# Mutating a nanobody against a Pseudoalteromonas DUF306 protein

The target was a DUF306 domain-containing protein from Pseudoalteromonas.

Target sequence: MAMVLALSGCASTDEQLADAAKYHDWLLMSVDGQDVRHHQASLSFIDALQLNGFSGCNDFFAASNIREQRLEVTNLGMTYKQCNAALTGTEQALLVTLKSAPIVRLGERQMTLSGEHVLTFKRTTP

Starting nanobody, numbered sequentially along the chain: DVQLVESGGGLVQPGGSLRLSCAASESIFSARFMAWYRQGPGEQRELVAVISREGLTNYADSVKGRFTISRDNAKNMVYLLMSNLRPEDTAVYYCNRNGRDPWGQGTQVTVSS

Predicted starting complex, target first:
């Protein structure tokens, strides 16, 4: 995609991916092609890629970094609410994938994390 | 038209305490994450603390153990309790929706003997 090719100029691909992901809300649209928009799971990245998220059930924080186009997530902390099976399923898929160092791809208003599962996000903020 | 109002700043001696308050419009406060940032003289704005809707918190290393962020979801308020203040904490403090527009005017905290 043109965005990946454009990133090879002045800054590393990893830096360009980080800059493009930061300061937006990313709504989880699908898990392995299955629509989960109504579960309202989301991510955002701020500053030095601090990850702030909602799993559809629980809030969570983590440190993150992008290295070789993979999102590395560490020091994850979260709340411990119990939710129904559908929300718990989305939560599990999201968290397992984040911990699997997924490959990051960014389009204009989409983000894909490909790891244990394939997660597709849409940018909901300008 | 006013979406964020920070208050509670002032002049305080080293080792003192202050409690900052932030009143946010409902549209801002509906954000799942709220944060306090600060900007010292000639510095870039930096993250101080983040709190989620359910009360999960995270702090910059420089303030851990001294500052406490909290929120009252019923009143659309966010607070920052600052203890054991140091001259390095001197800054304008801003309440914000996870680093994004809009920003309030901030509240000045000055730690000086």
């Amino acid at each position: 995609m043109a965005m990946v090719l454009a990133l090879s100029g002045c800054a590393s691909t990893d830096e360009q991916l980080a800059d493009a992901a930061k300061y937006h809300d990313w709504l989880l649209m699908s898990v392995d092609g299955q629509d989960v928009r109504h579960h309202q799971a989301s991510l955002s990245f701020i500053d030095a890629l601090q990850l702030n998220g909602f799993s559809g059930c629980n809030d969570f924080f983590a440190a993150s970094n992008i290295r070789e186009q993979r999102l590395e997530v560490t020091n994850l902390g979260m709340t411990y609410k119990q939710c129904n099976a559908a929300l718990t399923g989305t939560e599990q898929a999201l968290l397992v994938t984040l911990k699997s160092a997924p490959i990051v791809r960014l389009g204009e208003r989409q983000m894909t994390l490909s790891g244990e599962h394939v997660l597709t996000f849409k940018r909901t903020t300008p | 038209d006013v979406q964020l109002v920070e208050s509670g700043g002032g002049l305080v001696q080293p080792g003192g305490s202050l409690r900052l308050s932030c009143a946010a419009s409902e549209s801002i406060f509906s954000a799942r994450f709220m944060a306090w940032y600060r900007q010292g003289p000639g510095e870039q704005r930096e993250l101080v603390a983040v709190i989620s809707r359910e009360g999960l918190t995270n702090y910059a290393d420089s303030v851990k153990g001294r500052f406490t962020i909290s929120r009252d979801n019923a009143k659309n308020m966010v607070y920052l309790l600052m203890s054991n203040l140091r001259p390095e904490d001197t800054a304008v403090y801003y309440c914000n929706r996870n680093g994004r527009d809009p920003w309030g005017q901030g509240t000045q905290v000055t730690v000086s003997s």

All structures and binding outcomes described here were computed, not measured.

## 1. R53T+N58V

In the starting binder, the first baseline, CDR2 residue R53 grazed target D59, and binder N58 rested against target F61. The predicted effect of R53T+N58V on binding was neutral, and neither mutation was kept. T53 and V58 made the same contacts as their predecessors, although binder R32 stopped packing against target D59.

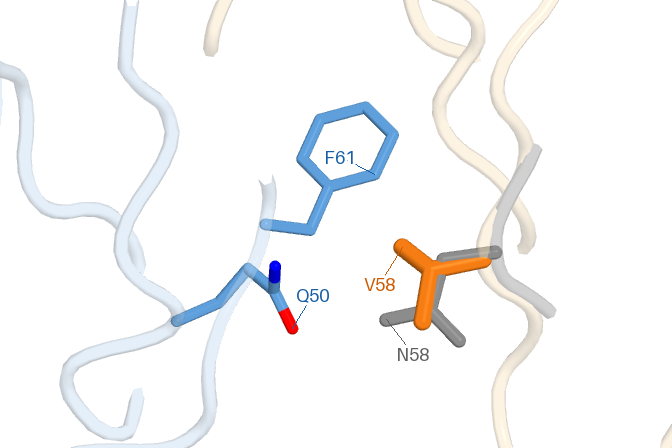
N58V near target Q50 and F61, with the old side chain gray, the new one orange and target residues blue. Dashes in these pictures mark polar contacts in a single prediction; the text counts only contacts that most of the models share.

## 2. F33Y+I51M

Binder F33, in CDR1, lay against target N52 and G53, while I51 in CDR2 made no lasting contact. In predicted binding, the F33Y+I51M mutant was essentially unchanged, so the baseline stood. M51 stayed out of the interface. Y33 added hydrogen bonds to the backbone of target G53 and F60, which may only have repaid the cost of taking its hydroxyl out of water.

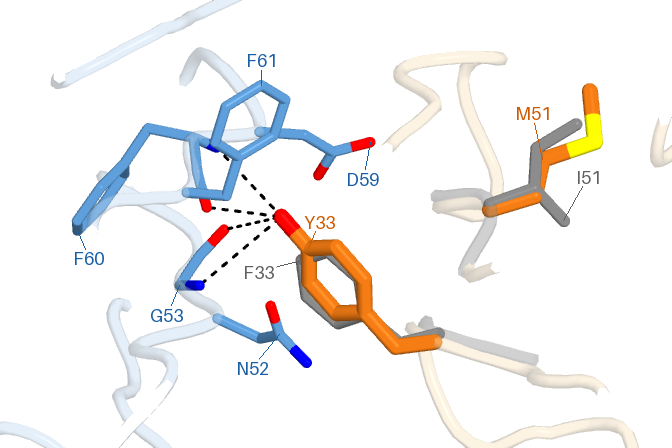
F33Y+I51M with target N52, G53 and F60.

## 3. R32Y

CDR1 residue R32 leaned on target F54 and formed a salt bridge with target D59. According to the model, R32Y likely diminished binding, and it was dropped. The tyrosine found no consistent partner, suggesting that a ring could not replace arginine's flexible reach and positive charge.

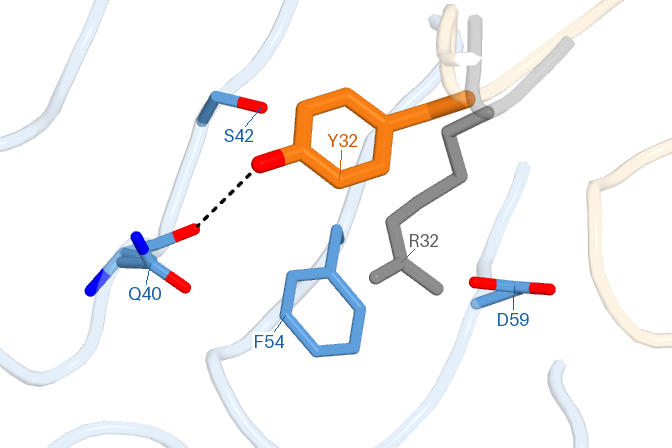
R32Y with target F54 and D59.

## 4. R100M

In CDR3, R100 touched target Y23 and paired with the charge of target D25. The binder with R100M was predicted to outbind the baseline and took its place. M100 gave up the salt bridge but lay along target Y23, H24 and D25. This loop apparently rewarded a flexible nonpolar side chain here more than a charge pair.

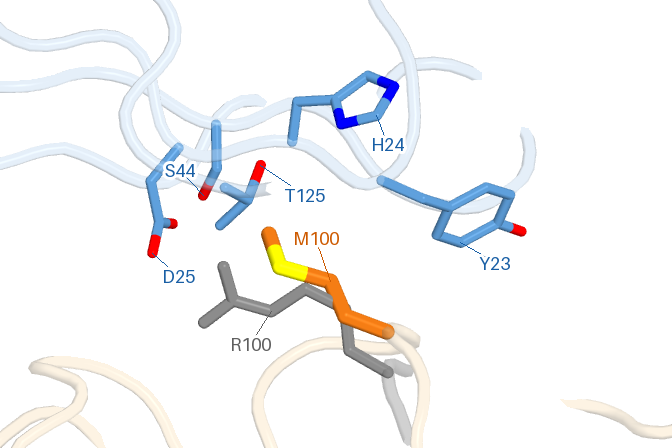
R100M beside target Y23, H24 and D25.

## 5. E54I

CDR2 residue E54 met target D59 through packing and a backbone hydrogen bond, and formed a salt bridge with target K81. E54I was expected to weaken the complex and was set aside. I54 kept the D59 contacts and touched K81, but its short, branched side chain probably added too little to offset the lost charge pair.

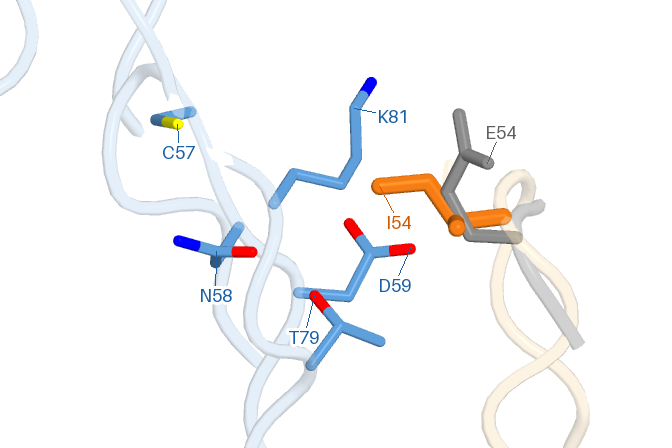
E54I near target D59 and K81.

## 6. E54M+N58Q

This mutant changed binder E54, the partner of target D59 and K81, and binder N58, which in this baseline touched target F61 and hydrogen-bonded to target Q50. The computed effect of E54M+N58Q was an improvement, and both mutations joined R100M in the baseline.

M54 lost the salt bridge but kept the backbone bond and spread across target N58, D59, T79 and K81. Binder Q58 repeated the asparagine's contacts. Methionine's wider reach is a plausible explanation, but neither mutation was tested alone.

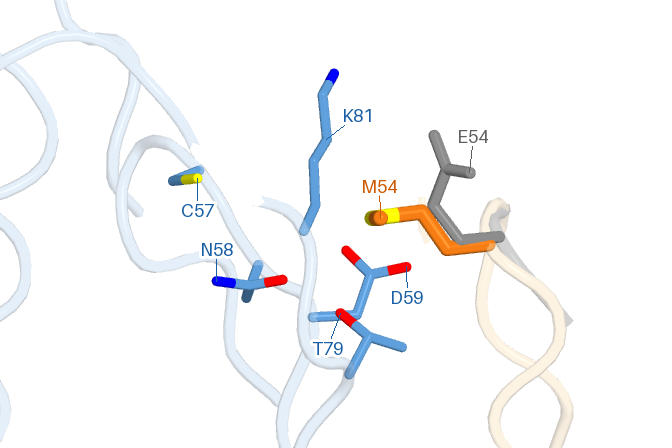
E54M among target N58, D59, T79 and K81.

## 7. F33W

Binder F33 now sat against target N52, G53 and F61. Modelled binding improved in the F33W mutant, which became the baseline. W33 contacted target N52, F60 and F61 and hydrogen-bonded to the G53 backbone, while binder R32 lost its packing against target D59. Tyrosine had also offered hydrogen bonds, alongside I51M and without a gain, so the larger ring probably mattered.

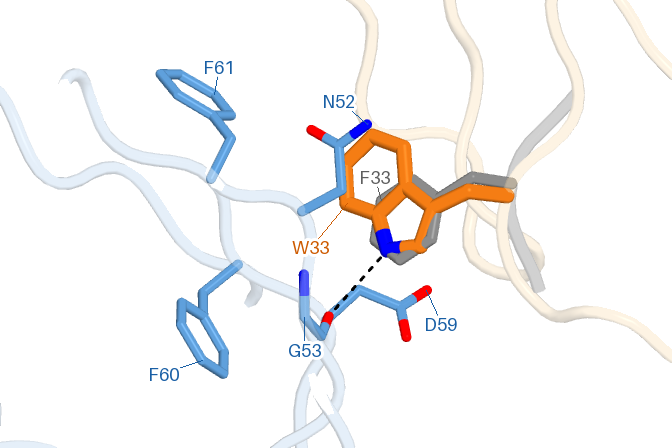
F33W with target N52, G53, F60 and F61.

## 8. N98K

CDR3 residue N98 hydrogen-bonded to target S44 and N52 and touched target I46. The model indicated that N98K likely diminished binding greatly, so asparagine stayed. K98 kept the S44 bond, lost the other contacts and formed a salt bridge with target D25, which binder R97 no longer did. The longer lysine seemingly took over its neighbor's partner while abandoning a well-matched polar site.

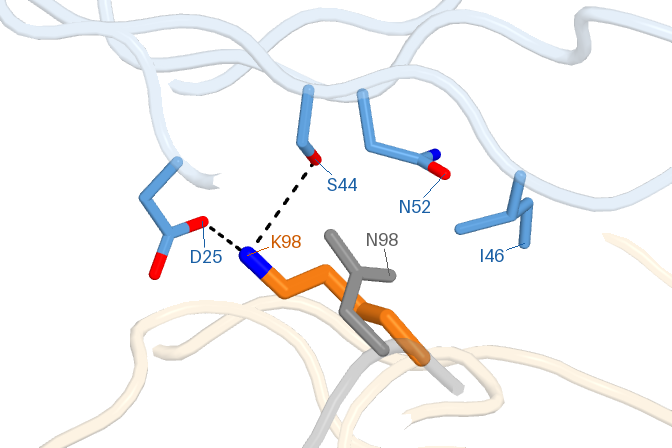
N98K with target D25, S44, I46 and N52.

## 9. R53Y+T57S

In CDR2, R53 and T57 only brushed target D59 and F61, respectively. The binder with R53Y+T57S roughly matched the baseline in the prediction and was not adopted. Y53 made a backbone hydrogen bond to target D59, S57 had no regular contact, and binder N98 lost touch with target I46. These small changes may have cancelled out.

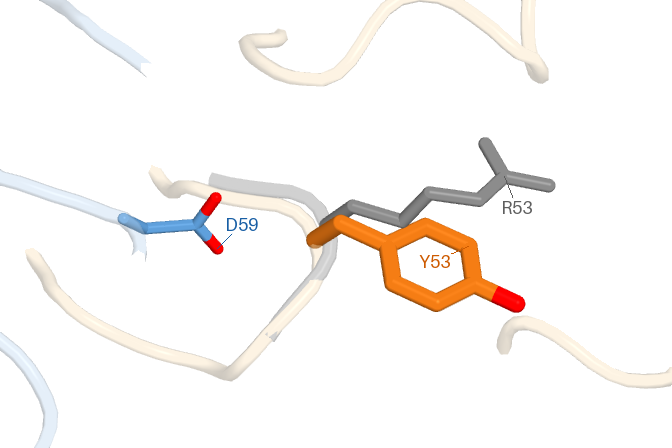
R53Y beside target D59.

## 10. T57S

Binder T57, with its faint contact to target F61, was next changed alone. T57S was expected to leave the complex about as stable as before, and the baseline was retained. Serine lost that contact; elsewhere, binder R32 regained packing against target D59 and binder N98 lost it against target I46. The threonine methyl group appeared to contribute little.

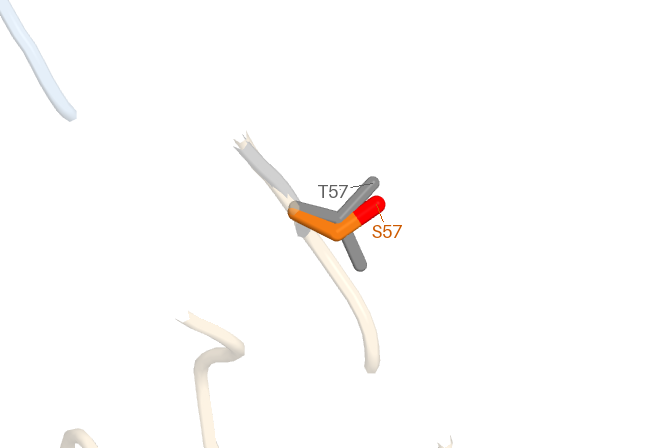
T57S, with no target residue close enough to be drawn.

## 11. S52R+G99R

S52 in CDR2 nestled against target D59 and hydrogen-bonded to it, while G99 in CDR3 skimmed target Y23. The predicted effect of S52R+G99R was a large reduction in binding, and the pair was discarded. The model could not place this mutant reliably, so contacts offered no explanation. Arginine may have been too bulky at either position, or both.

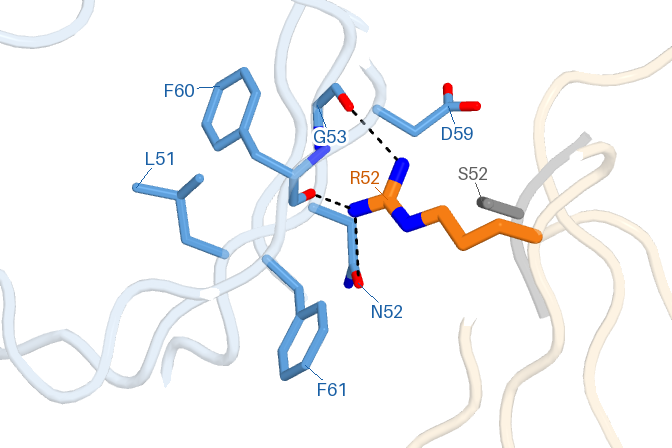
S52R near target D59, F60 and F61.

## 12. R32L+W33L

Binder R32 held target F54 and D59, while binder W33 engaged target N52, G53, F60 and F61. Computed binding was severely impaired in the R32L+W33L mutant, which was not kept. No dependable bound arrangement emerged. Removing a charge and a large ring together probably cost CDR1 its hold, though the two effects could not be separated here.

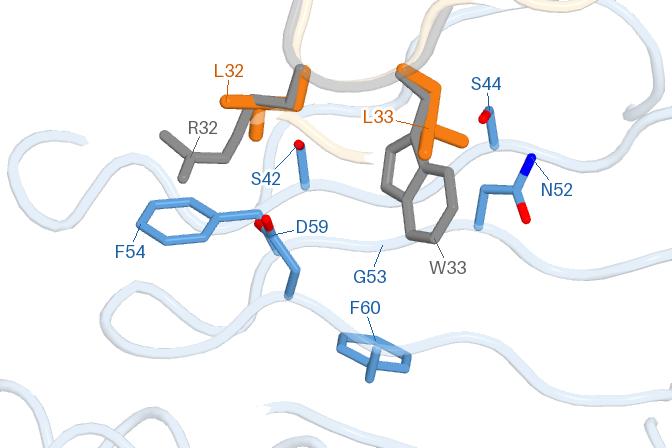
R32L+W33L laid onto the earlier design's pose, with target N52, G53, F54, D59 and F60.

## 13. L56F+Q58D

CDR2 residue L56 was tucked among target D59, F60, F61 and M78, and binder Q58 also touched F61. By the model's account, L56F+Q58D likely weakened binding sharply, and the baseline stood. F56 reached only target F61, and D58 had no persistent partner. A rigid ring may have fitted the leucine site poorly, or a carboxylate may have been unwelcome beside the aromatic surface.

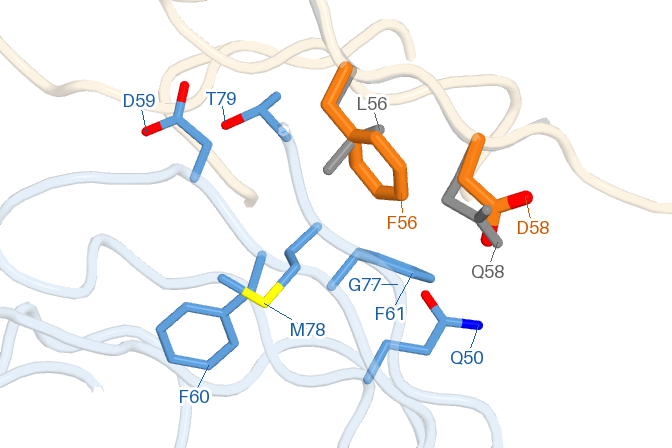
L56F+Q58D with target D59, F60, F61 and M78.

## 14. L56R

This mutant changed only binder L56, on the largely hydrophobic patch around target F60, F61 and M78. The binder with L56R was predicted to fall far short of the baseline and was rejected. Its position on the target was too uncertain to read contacts from. Placing a charge against that patch was presumably costly.

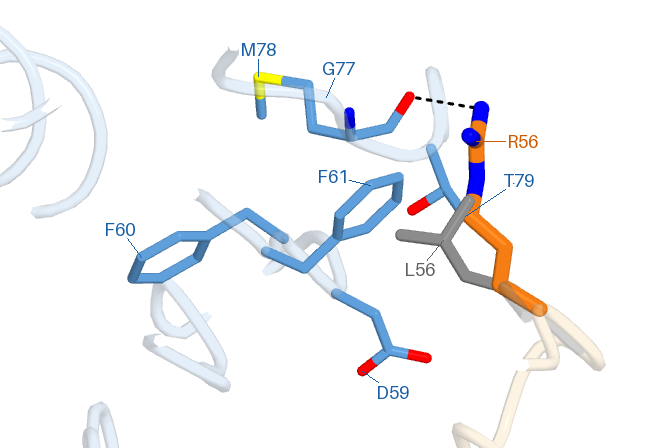
L56R near target F60, F61 and M78.

## 15. R32D

Here the charge of binder R32, which lay against target F54 and paired with target D59, was reversed. R32D was expected to weaken the complex, so arginine remained. D32 lost the salt bridge and scarcely reached F54, and binder M54 lost contact with target K81. Repulsion from target D59 may have contributed, though neutral tyrosine had also fared worse.

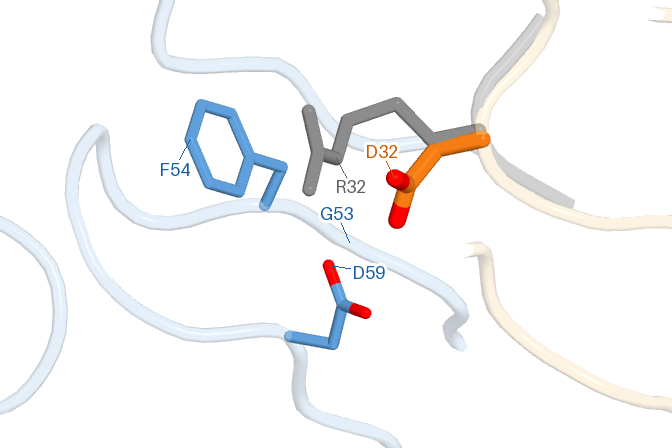
R32D with target G53, F54 and D59.

## 16. R32L

Leucine again replaced binder R32, the partner of target F54 and D59, this time with binder W33 intact. The modelled effect of R32L was a reduction in binding, and it was not carried forward. L32 still rested on target F54, but the salt bridge was gone, as was the packing of binder Y37 against target D47 and binder M54 against target K81. Taken with the tyrosine and aspartate results, this pointed to the salt bridge as arginine's likely contribution.

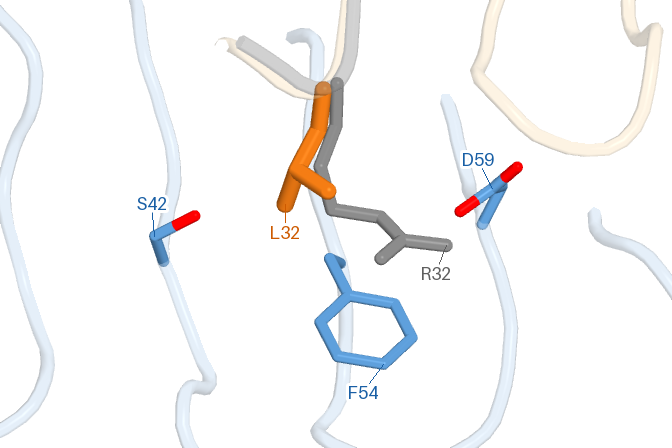
R32L with target S42, F54 and D59.

## What the target wants from a binder

The best design carried F33W+E54M+N58Q+R100M and was predicted to bind far better than the starting nanobody, with a confidently modelled interface.

Final sequence: DVQLVESGGGLVQPGGSLRLSCAASESIFSARWMAWYRQGPGEQRELVAVISRMGLTQYADSVKGRFTISRDNAKNMVYLLMSNLRPEDTAVYYCNRNGMDPWGQGTQVTVSS

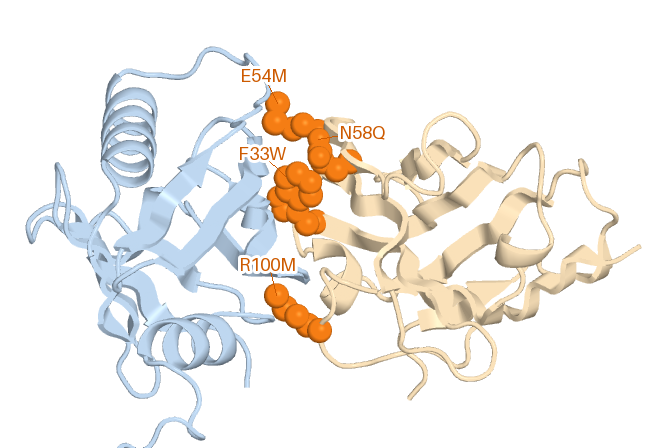
The final complex, with the target pale blue, the binder pale orange and side chains that differ from the start as orange spheres.

The predictions favored a binder gathered around target D59 and the adjoining aromatic surface. That meant arginine at binder position 32 for the salt bridge, tryptophan at 33 for broad packing and a backbone hydrogen bond, leucine at 56 for the hydrophobic patch, and probably a small hydrogen-bonding serine at 52. Binder M54 and Q58 were favored as a pair.

In CDR3, the predictions preferred compact, polar N98 against target S44 and N52, and nonpolar M100 along the target loop from Y23 to D25. Binder Y37, L47 and R97 also made contacts but were never varied, while changes at 51, 53 and 57 made little apparent difference.

The predictions argued against removing the positive charge at binder position 32, or placing isoleucine at 54, arginine at 56 or lysine at 98. They also strongly disfavored S52R+G99R, R32L+W33L and L56F+Q58D as pairs.